# Shaping a minibinder against a TetR family regulator

The target is a TetR family transcriptional regulator from Hyphomicrobiales, or possibly one domain of that protein. The binding site spans a loop and neighbouring helices, where aromatic and aliphatic side chains sit among charged ones.

Target sequence: MRQIAKECGIQAGSLYYHFKSKDEIVAEVLELGIELIANAVKAELEQLGKDVGFSDRFHAAIRAHLNAFFLHRHYTATHIREFKQAPLGARTKNIKTRDAYEQLWADLFAQGVREGVVATDVDLRFARLLLLSSMNWALEWFKPKGQRSFDELGTTIVRIFLNGCSARTDE

The starting binder is a helical miniprotein of 66 residues: QLSAEEFFEKLEKLAKELKNSPDKNERLEKKAEILAIILEFDDDGGNPEGIVDLAREVLKYDDDNQ

Here is the predicted structure of the unmutated complex.
């Protein structure tokens, strides 16, 4: 431990104030993971530009989230296992970071409402929470076989959220 | 399930990569990876103060550059 610190040129002085417990380390890992996922989704949406409609942006955001969440699964698996055991202060900070990322999705759904693609009689807060919950839990059962597998899962999620699973009856 | 030797070798490599990385997003990834392997190494919770000290020492350079 001290040998690594010496190689980095770190003096042991005020180091205590950054992390006071293992729970603070867990909280930091969770925030870094959320930030990395959010950055990936923002970058994907920025590449599409503002002239792209909601449905294509929604699909791209879902694919980006799934891919980033899988890429960083080492951090996100820690999140699932440790979050409920963290002290209240650590959970409160993590909740704020998650709310900021959820706002990105709230803005996206608002675009869908303005375009007439997303219905106004659906509780959009529940829709966002169900969407994010299902995508985050996919790590527990989803075994991708490359990038195309993420596209297939993403297409299925888009289909369900925008059109449901019902057989077509008013063709 | 890294041995102690494998753990410290990996940690040292990641710390050097973090110190030398100019890209903010790459530093975020290295920081997250460093902290995750530290947490995994103390999976039994036997040395929580040692883990906290190690995490602070490894990441101090990144904080100073922000």
């Amino acid at each position: 431990m001290r040998q690594i610190a010496k190689e980095c040129g770190i003096q042991a002085g005020s180091l205590y104030y950054h992390f006071k417990s293992k729970d603070e380390i867990v909280a930091e890992v969770l925030e870094l993971g959320i930030e990395l996922i959010a950055n990936a989704v923002k970058a994907e949406l920025e590449q599409l530009g503002k002239d792209v409609g909601f449905s294509d942006r929604f699909h791209a955001a879902i694919r980006a989230h799934l891919n980033a969440f899988f890429l960083h699964r080492h951090y996100t698996a820690t999140h699932i296992r440790e979050f409920k055991q963290a002290p209240l202060g650590a959970r409160t900070k993590n909740i704020k970071t998650r709310d900021a990322y959820e706002q990105l999705w709230a803005d996206l759904f608002a675009q869908g409402v303005r375009e007439g693609v997303v219905a106004t009689d659906v509780d959009l807060r529940f829709a966002r929470l169900l969407l994010l919950s299902s995508m985050n839990w996919a790590l527990e059962w989803f075994k991708p076989k490359g990038q195309r597998s993420f596209d297939e899962l993403g297409t299925t999620i888009v289909r369900i959220f925008l059109n449901g699973c019902s057989a077509r009856t008013d063709e | 399930q890294l041995s102690a030797e494998e753990f410290f070798e990996k940690l040292e490599k990641l710390a050097k990569e973090l110190k030398n990385s100019p890209d903010k997003n790459e530093r975020l990834e290295k920081k997250a990876e460093i902290l995750a392997i530290i947490l995994e190494f103390d999976d039994d919770g036997g040395n929580p103060e040692g883990i906290v000290d190690l995490a602070r020492e490894v990441l101090k350079y990144d904080d100073d550059n922000q």

None of these binders has been made or tested, so every structure and binding effect here is a prediction.

The binder's helix 2 lies across the target's Ile25, Val29, Leu32 and Tyr75, while helix 3 meets the loop around the target's Phe19. Each design adds substitutions to the working design, the best binder so far, and is compared with it. Substitutions are carried forward only when the prediction improves.

## Along helices 2 and 3

Glu40Asp/Ile51Ala is predicted to weaken binding, and the model cannot place this binder with confidence. Before the change, Glu40 hydrogen-bonds to the target's His74 and Ile51 grazes the target's Ile25. Both replacements are shorter and might fall out of reach, but without a reliable structure that remains a guess.

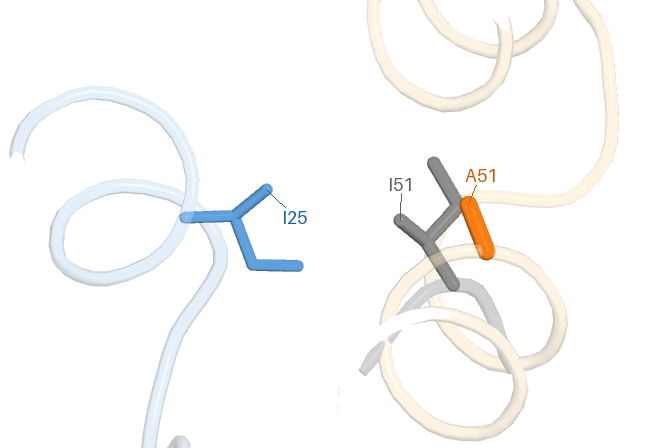
Ile51Ala is overlaid on the earlier pose near the target's Ile25, with the old side chain gray, the new one orange and target residues blue. The close-ups each come from a single predicted structure, whose polar contacts are dashed; the text follows the consensus of the predictions, so the two can differ.

Lys60Arg leaves predicted affinity about the same. The lysine in helix 3 only brushes the target's Ile10 and Gln11, and the arginine finds no consistent partner. Swapping one positive side chain for another seems to matter little at this fringe.

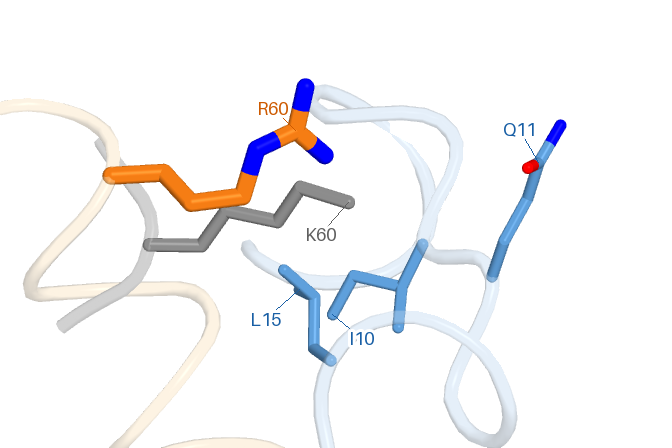
Lys60Arg is shown with the target's Ile10, Gln11 and Leu15.

With Ala36Met, predicted affinity rises. The alanine in helix 2 touches only the target's Tyr75, whereas methionine also reaches the target's Val29 and Ile80. Its flexible, nonpolar chain probably fills hydrophobic space that a methyl group leaves empty. The backbone of the binder's Leu39 also gains a hydrogen bond to the target's Lys84, although the binder's Glu29 and Glu33 lose some packing. Met36 joins the working design.

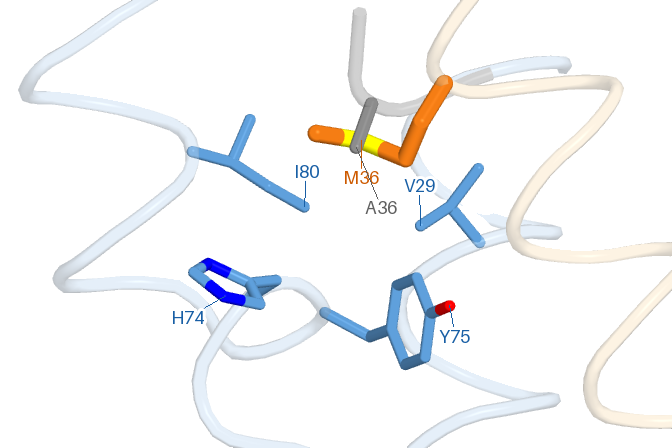
Ala36Met is shown among the target's Val29, His74, Tyr75 and Ile80.

Ile51Gln/Leu54Phe comes out level in the prediction. Glutamine keeps the isoleucine's contact with the target's Lys22 but gives up the target's Met1 and Ile25. Phenylalanine, also in helix 3, trades the target's Ile4 for its Met1, Ala5 and Ile10. The bond from the binder's Leu39 to the target's Lys84 disappears too, so gains and losses may cancel.

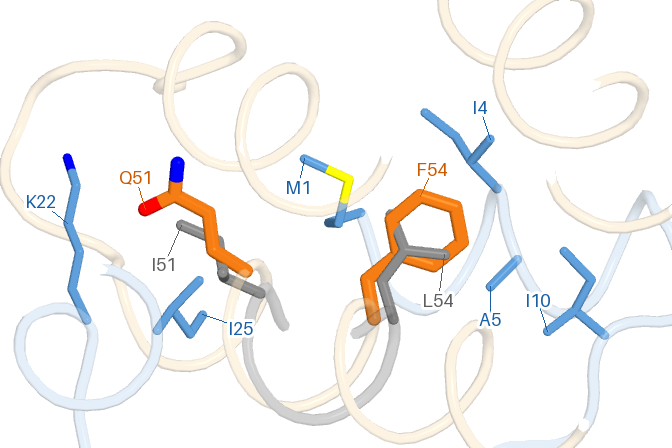
Ile51Gln/Leu54Phe is shown with the target's Met1, Ile4, Ala5, Ile10, Lys22 and Ile25.

The Glu33Arg/Leu35Phe design is predicted to bind more weakly. Position 33 skims the target's Tyr75 with either charge. Leu35 nestles against the target's Ile25, Glu28 and Val29, and phenylalanine extends that set to Phe19 and Leu32. However, the binder loses contact with the target's Met1, Ile4 and Ile10. The bulkier ring may disturb the fit elsewhere, though the charge reversal could also contribute.

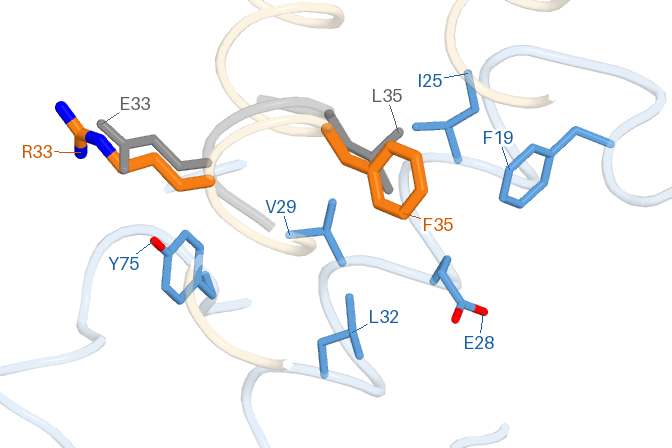
Glu33Arg/Leu35Phe is shown with the target's Phe19, Ile25, Glu28, Val29, Leu32 and Tyr75.

Leu28Ile/Leu59Met is predicted to strengthen binding. Near the start of helix 2, isoleucine retains the leucine's contacts with the target's Glu35 and Leu36 and adds the target's Leu32, perhaps because its earlier branch suits that surface. In helix 3, Met59 stays against the target's Phe19 but lets go of its Tyr17. The binder's Leu39 again loses its hydrogen bond. Neither substitution can be credited alone, and both are carried forward.

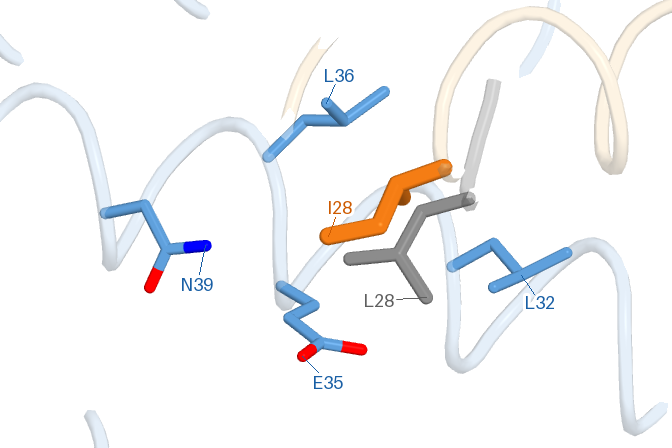
Leu28Ile is shown beside the target's Leu32, Glu35, Leu36 and Asn39.

## Around the target's Lys22

With Asp42Trp/Glu49Ile, predicted affinity falls. Asp42, at the end of helix 2, hydrogen-bonds through its backbone to the target's Lys22. Tryptophan instead leans against that lysine and the target's Ile25, while position 49 has no lasting partner before or after. The binder's Asp43 gains a salt bridge to the lysine, but its Ile51 and Val52 lose contact with the target's Lys22 and Ser21, respectively. Removing two acidic groups near a positive charge may be part of the cost.

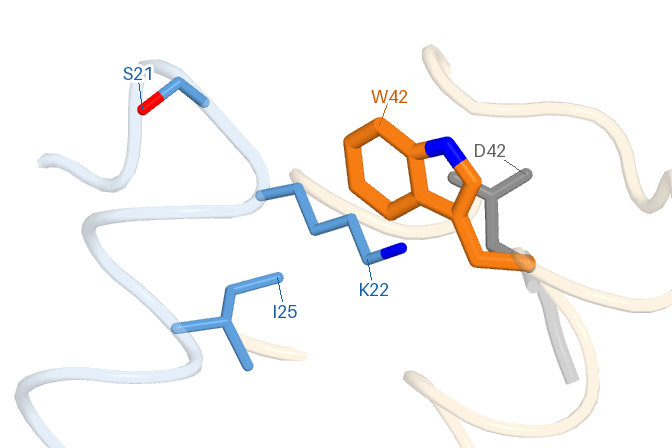
Asp42Trp is shown next to the target's Ser21, Lys22 and Ile25.

Ile51Phe/Val58Ile comes out behind in the prediction. Position 51 switches from the target's Lys22 to its Met1, and Ile58 reaches the target's Ile10, which valine does not reliably touch. Despite new contacts, including the Asp43 salt bridge, the binder loses its Asp42 hydrogen bond, along with Lys31 against the target's Leu32 and Arg56 against the target's Phe19. Added bulk in helix 3 may gain peripheral contacts at the expense of central ones.

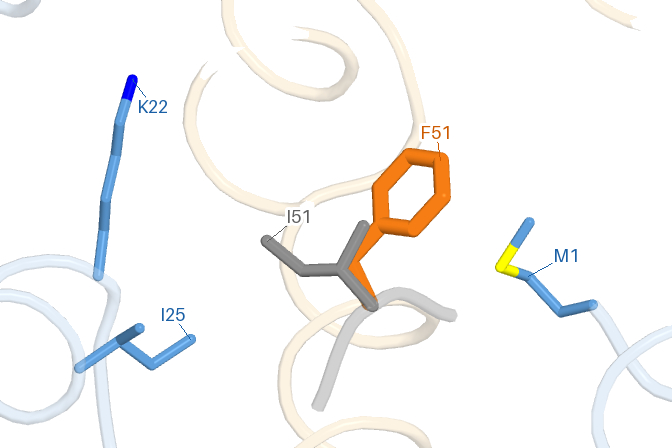
Ile51Phe is shown with the target's Met1, Lys22 and Ile25.

Asp42Tyr makes the binder less likely to bind, by the model. Tyrosine rests against the target's Lys22, but the backbone hydrogen bond is gone. The binder's Arg56 picks up the target's Tyr17, while Leu35 parts from the target's Phe19 and Ile51 from the target's Lys22. As with tryptophan, a ring here seems a poor exchange for an acid beside a lysine.

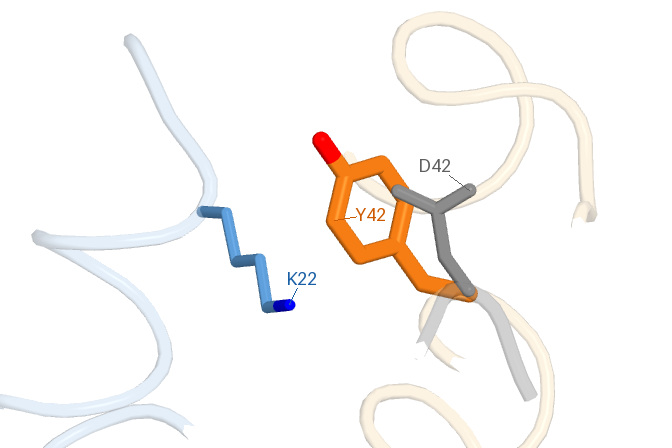
Asp42Tyr is shown beside the target's Lys22.

## Facing the target's Leu32

Lys31Gln/Ala32Gln is predicted to weaken binding. Both positions in helix 2 originally lie against the target's Leu32, and Gln31 keeps only a glancing contact. Gln32 retains the alanine's partners, the target's Leu32 and Tyr75, and adds packing and a hydrogen bond to the backbone at the target's Val29. Yet the binder settles differently and loses its Asp42 hydrogen bond. Polar amides may suit this greasy patch poorly.

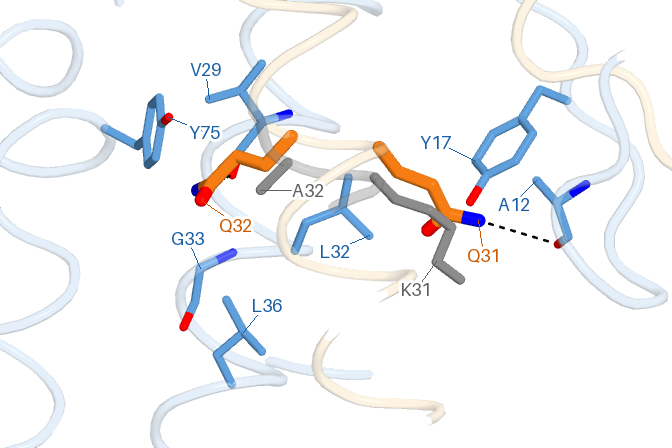
Lys31Gln/Ala32Gln is shown with target residues including Tyr17, Val29, Leu32 and Tyr75.

Predicted affinity holds roughly steady with Ala32Phe/Asp53Ala. Phenylalanine spreads over the target's Val29, Leu32, Gly33 and Leu36 but gives up the target's Tyr75, and the binder's Ile28 slips off the target's Leu32. Position 53 stays uninvolved. There appears to be room for a large nonpolar group at position 32, with no net reward in this pairing.

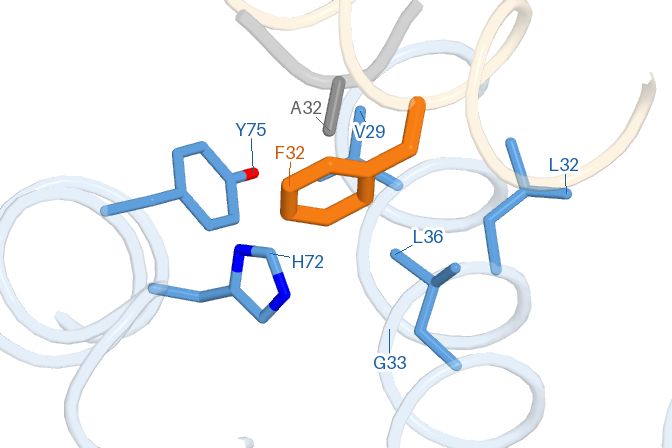
Ala32Phe is shown among the target's Val29, Leu32, Gly33, Leu36, His72 and Tyr75.

## Helix 3 and the target's loop

Asp53Glu makes no appreciable difference to predicted binding. Neither acid engages the target consistently, although the binder's Lys60 now touches the target's Gln11. An extra methylene with the same charge apparently changes little at a position without a partner.

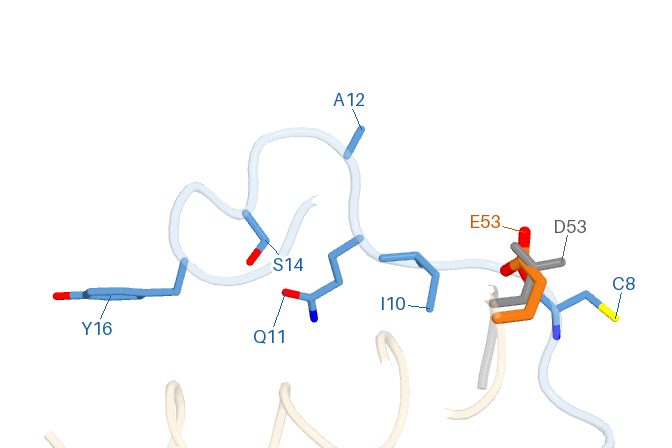
Asp53Glu is shown with target residues including Cys8, Ile10, Gln11 and Tyr16.

The Asp42Tyr/Arg56Asn design is predicted to bind more tightly. Arg56 lies against the target's Tyr16 and Phe19. The shorter asparagine tucks against the target's Leu15, His18 and Phe19 and hydrogen-bonds to their backbone, which suits an amide that can both donate and accept. Tyr42 holds no regular contact, and the binder's Ile51 leaves the target's Lys22. Since Asp42Tyr alone lowers predicted affinity in the same working design, the gain points to Asn56. Both substitutions are kept.

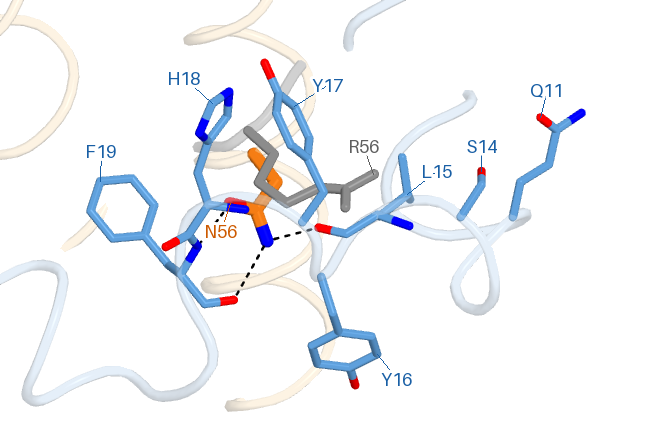
Arg56Asn is shown with target residues including Leu15, Tyr16, His18 and Phe19.

Pro48Glu/Asp64Glu comes out ahead in the prediction. Proline has no stable partner, but glutamate at this end of helix 3 lies against the target's Lys22 and hydrogen-bonds to its backbone. Position 64, in the binder's tail, remains free.

The binder also repositions. Its Lys31 now touches and hydrogen-bonds to the target's Tyr17, and its Leu39 regains the bond to the target's Lys84. Meanwhile helix 3 loses contact with the target's Cys8, and Met59 leaves the target's Phe19. Glu48 is the likelier contributor, though it is not tested alone, and both substitutions enter the working design.

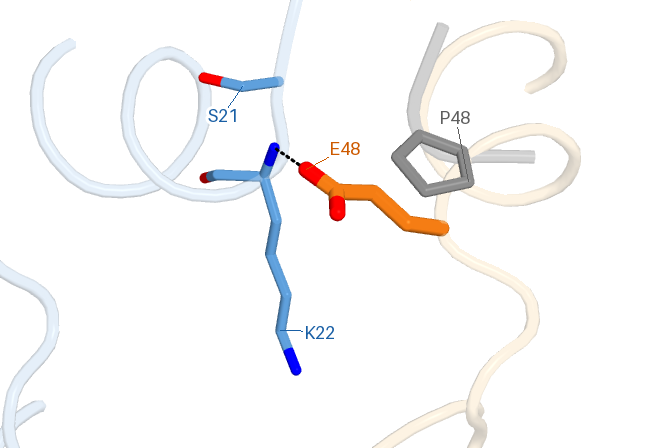
Pro48Glu is shown beside the target's Ser21 and Lys22.

## The ends of helix 2 and the adjoining face of helix 3

With Glu40Phe/Glu48Asp, predicted affinity falls. Glu40 now sits against the target's Phe83, and phenylalanine fails to hold any contact in its place. Asp48 still touches the target's Lys22 but makes no bond to its backbone, plausibly because it is too short. As the binder moves, its Asp43 forms a salt bridge with that lysine, but Lys31 loses packing against the target's Tyr17 and Leu39 loses its hydrogen bond.

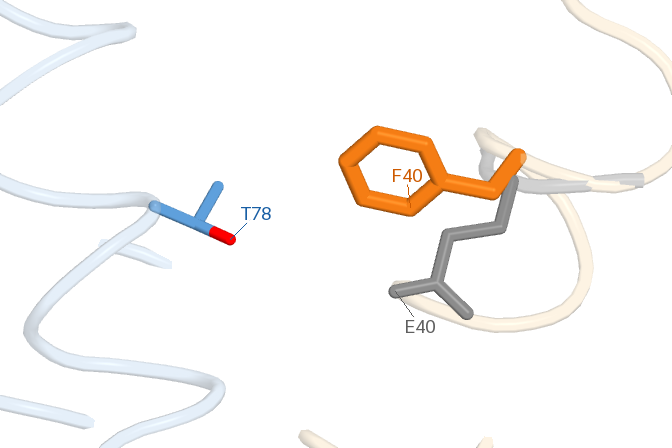
Glu40Phe is shown near the target's Thr78, with the old binder overlaid on the new pose.

Lys24Trp/Leu39Thr is predicted to weaken binding greatly. Tryptophan hydrogen-bonds to the target's Glu35, which the lysine only grazes. Leu39 fits against the target's Lys22, Ile25 and Val26, whereas the smaller, more polar threonine loses both Val26 and the bond to the target's Lys84. The binder moves, separating its Lys31 from the target's Tyr17 and its Met36 from the target's Ile80. Poorer hydrophobic filling at position 39 is a plausible cause, though the tryptophan may share the blame.

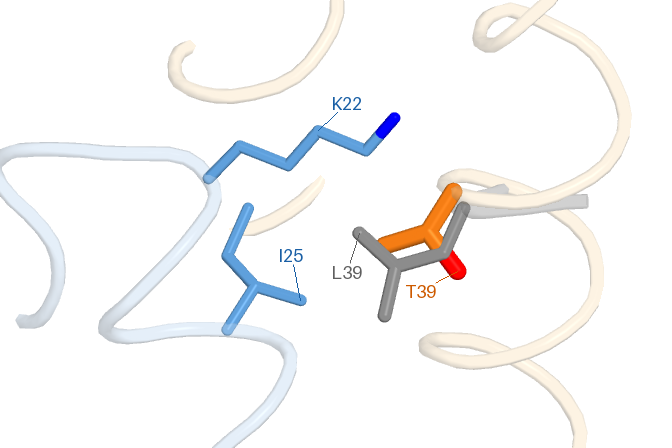
Leu39Thr is shown with the target's Lys22 and Ile25, with the old binder overlaid on the new pose.

Ala55Val/Met59Leu is less likely to bind, by the model. Both positions in helix 3 keep their partners: the target's Phe19 and Ile25 for position 55, and the target's Tyr17 for position 59. Still, the binder sits differently, and its Leu35 loses the target's Phe19. Valine may be too bulky for a close approach, but the contacts do not settle the cause.

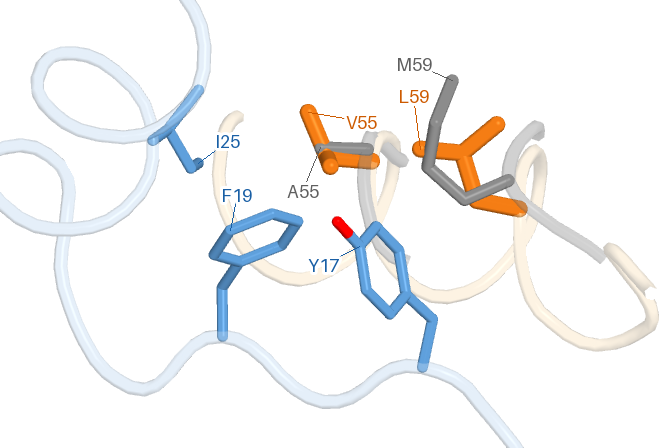
Ala55Val/Met59Leu is shown with the target's Tyr17, Phe19 and Ile25, with the old binder overlaid on the new pose.

With Leu39Arg/Glu48Arg, predicted affinity falls sharply, and no reliable arrangement of the complex emerges. Leucine supplies nonpolar packing against the target's Ile25 and Val26, and glutamate bonds to the backbone of the target's Lys22. Two arginines would bring positive charge close to the target's Lys22 and Lys84, so repulsion and lost packing are reasonable but unconfirmed explanations.

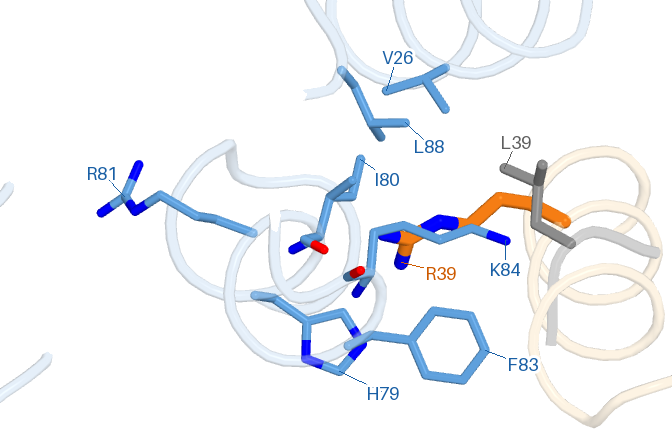
Leu39Arg is overlaid on the earlier pose near target residues including Val26, Ile80, Phe83 and Lys84.

Asn25Lys/Glu33Leu comes out behind in the prediction. Asn25, at the start of helix 2, touches and hydrogen-bonds to the target's Asn39, while lysine merely brushes the target's Leu36. Position 33 remains at the edge of the target's Tyr75. The binder's tail gains contacts with the target's Tyr16 and Tyr17, but these may not make up for the lost pairing of amides.

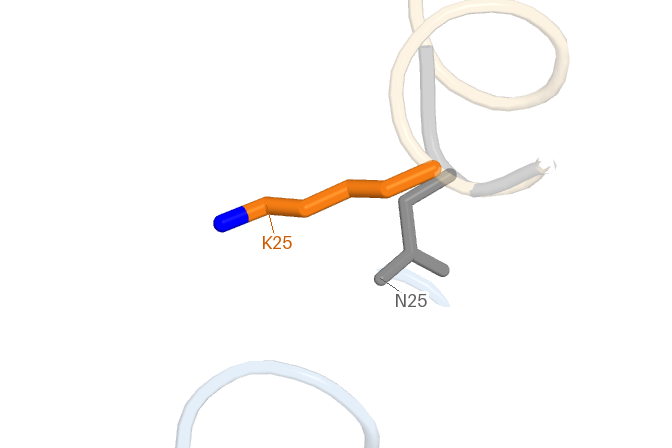
Asn25Lys is shown with the old binder overlaid on the new pose and no target residue close enough to draw.

## The interface as a whole

The best design overall carries Leu28Ile/Ala36Met/Asp42Tyr/Pro48Glu/Arg56Asn/Leu59Met/Asp64Glu. It is predicted to bind far more tightly than the starting binder, and its interface is modelled with confidence.

Its sequence is: QLSAEEFFEKLEKLAKELKNSPDKNERIEKKAEILMIILEFYDDGGNEEGIVDLANEVMKYDDENQ

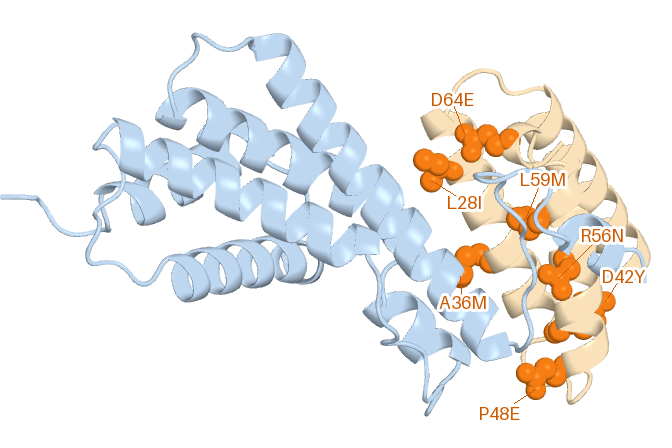
The final complex is shown with the target pale blue, the binder pale orange and side chains that differ from the start as orange spheres.

The predictions favor a nonpolar stripe along the binder's helix 2. Ile28 and Ala32 meet the target's Leu32, Leu35 covers the target's Phe19, Ile25 and Val29, and Leu39 sits against the target's Ile25 and Val26. Position 36 prefers methionine to alanine, reaching the target's Tyr75 and Ile80. In helix 3, Val52 and a small Ala55 fit around the target's Phe19, with Met59 beside the target's Tyr17.

Around that core, the predictions favor polar side chains of suitable length. The binder's Asn56 and Glu48 bond to the target's backbone at Phe19 and Lys22, respectively. Its Asn25 pairs with the target's Asn39, and its Lys31 with the target's Tyr17. Position 53 appears tolerant, as does position 60 to a like-charged swap, and Tyr42 seems to be a passenger.

The modelled results argue against positive charge near the target's Lys22, polar replacements for the binder's Leu39, shortening its Glu40 or Glu48, and extra bulk at its positions 35, 51 and 55. Those warnings come from paired substitutions, so each is tentative for any single position. Large aromatic replacements often add contacts without raising predicted affinity, which suggests that this target rewards a close fit more than size.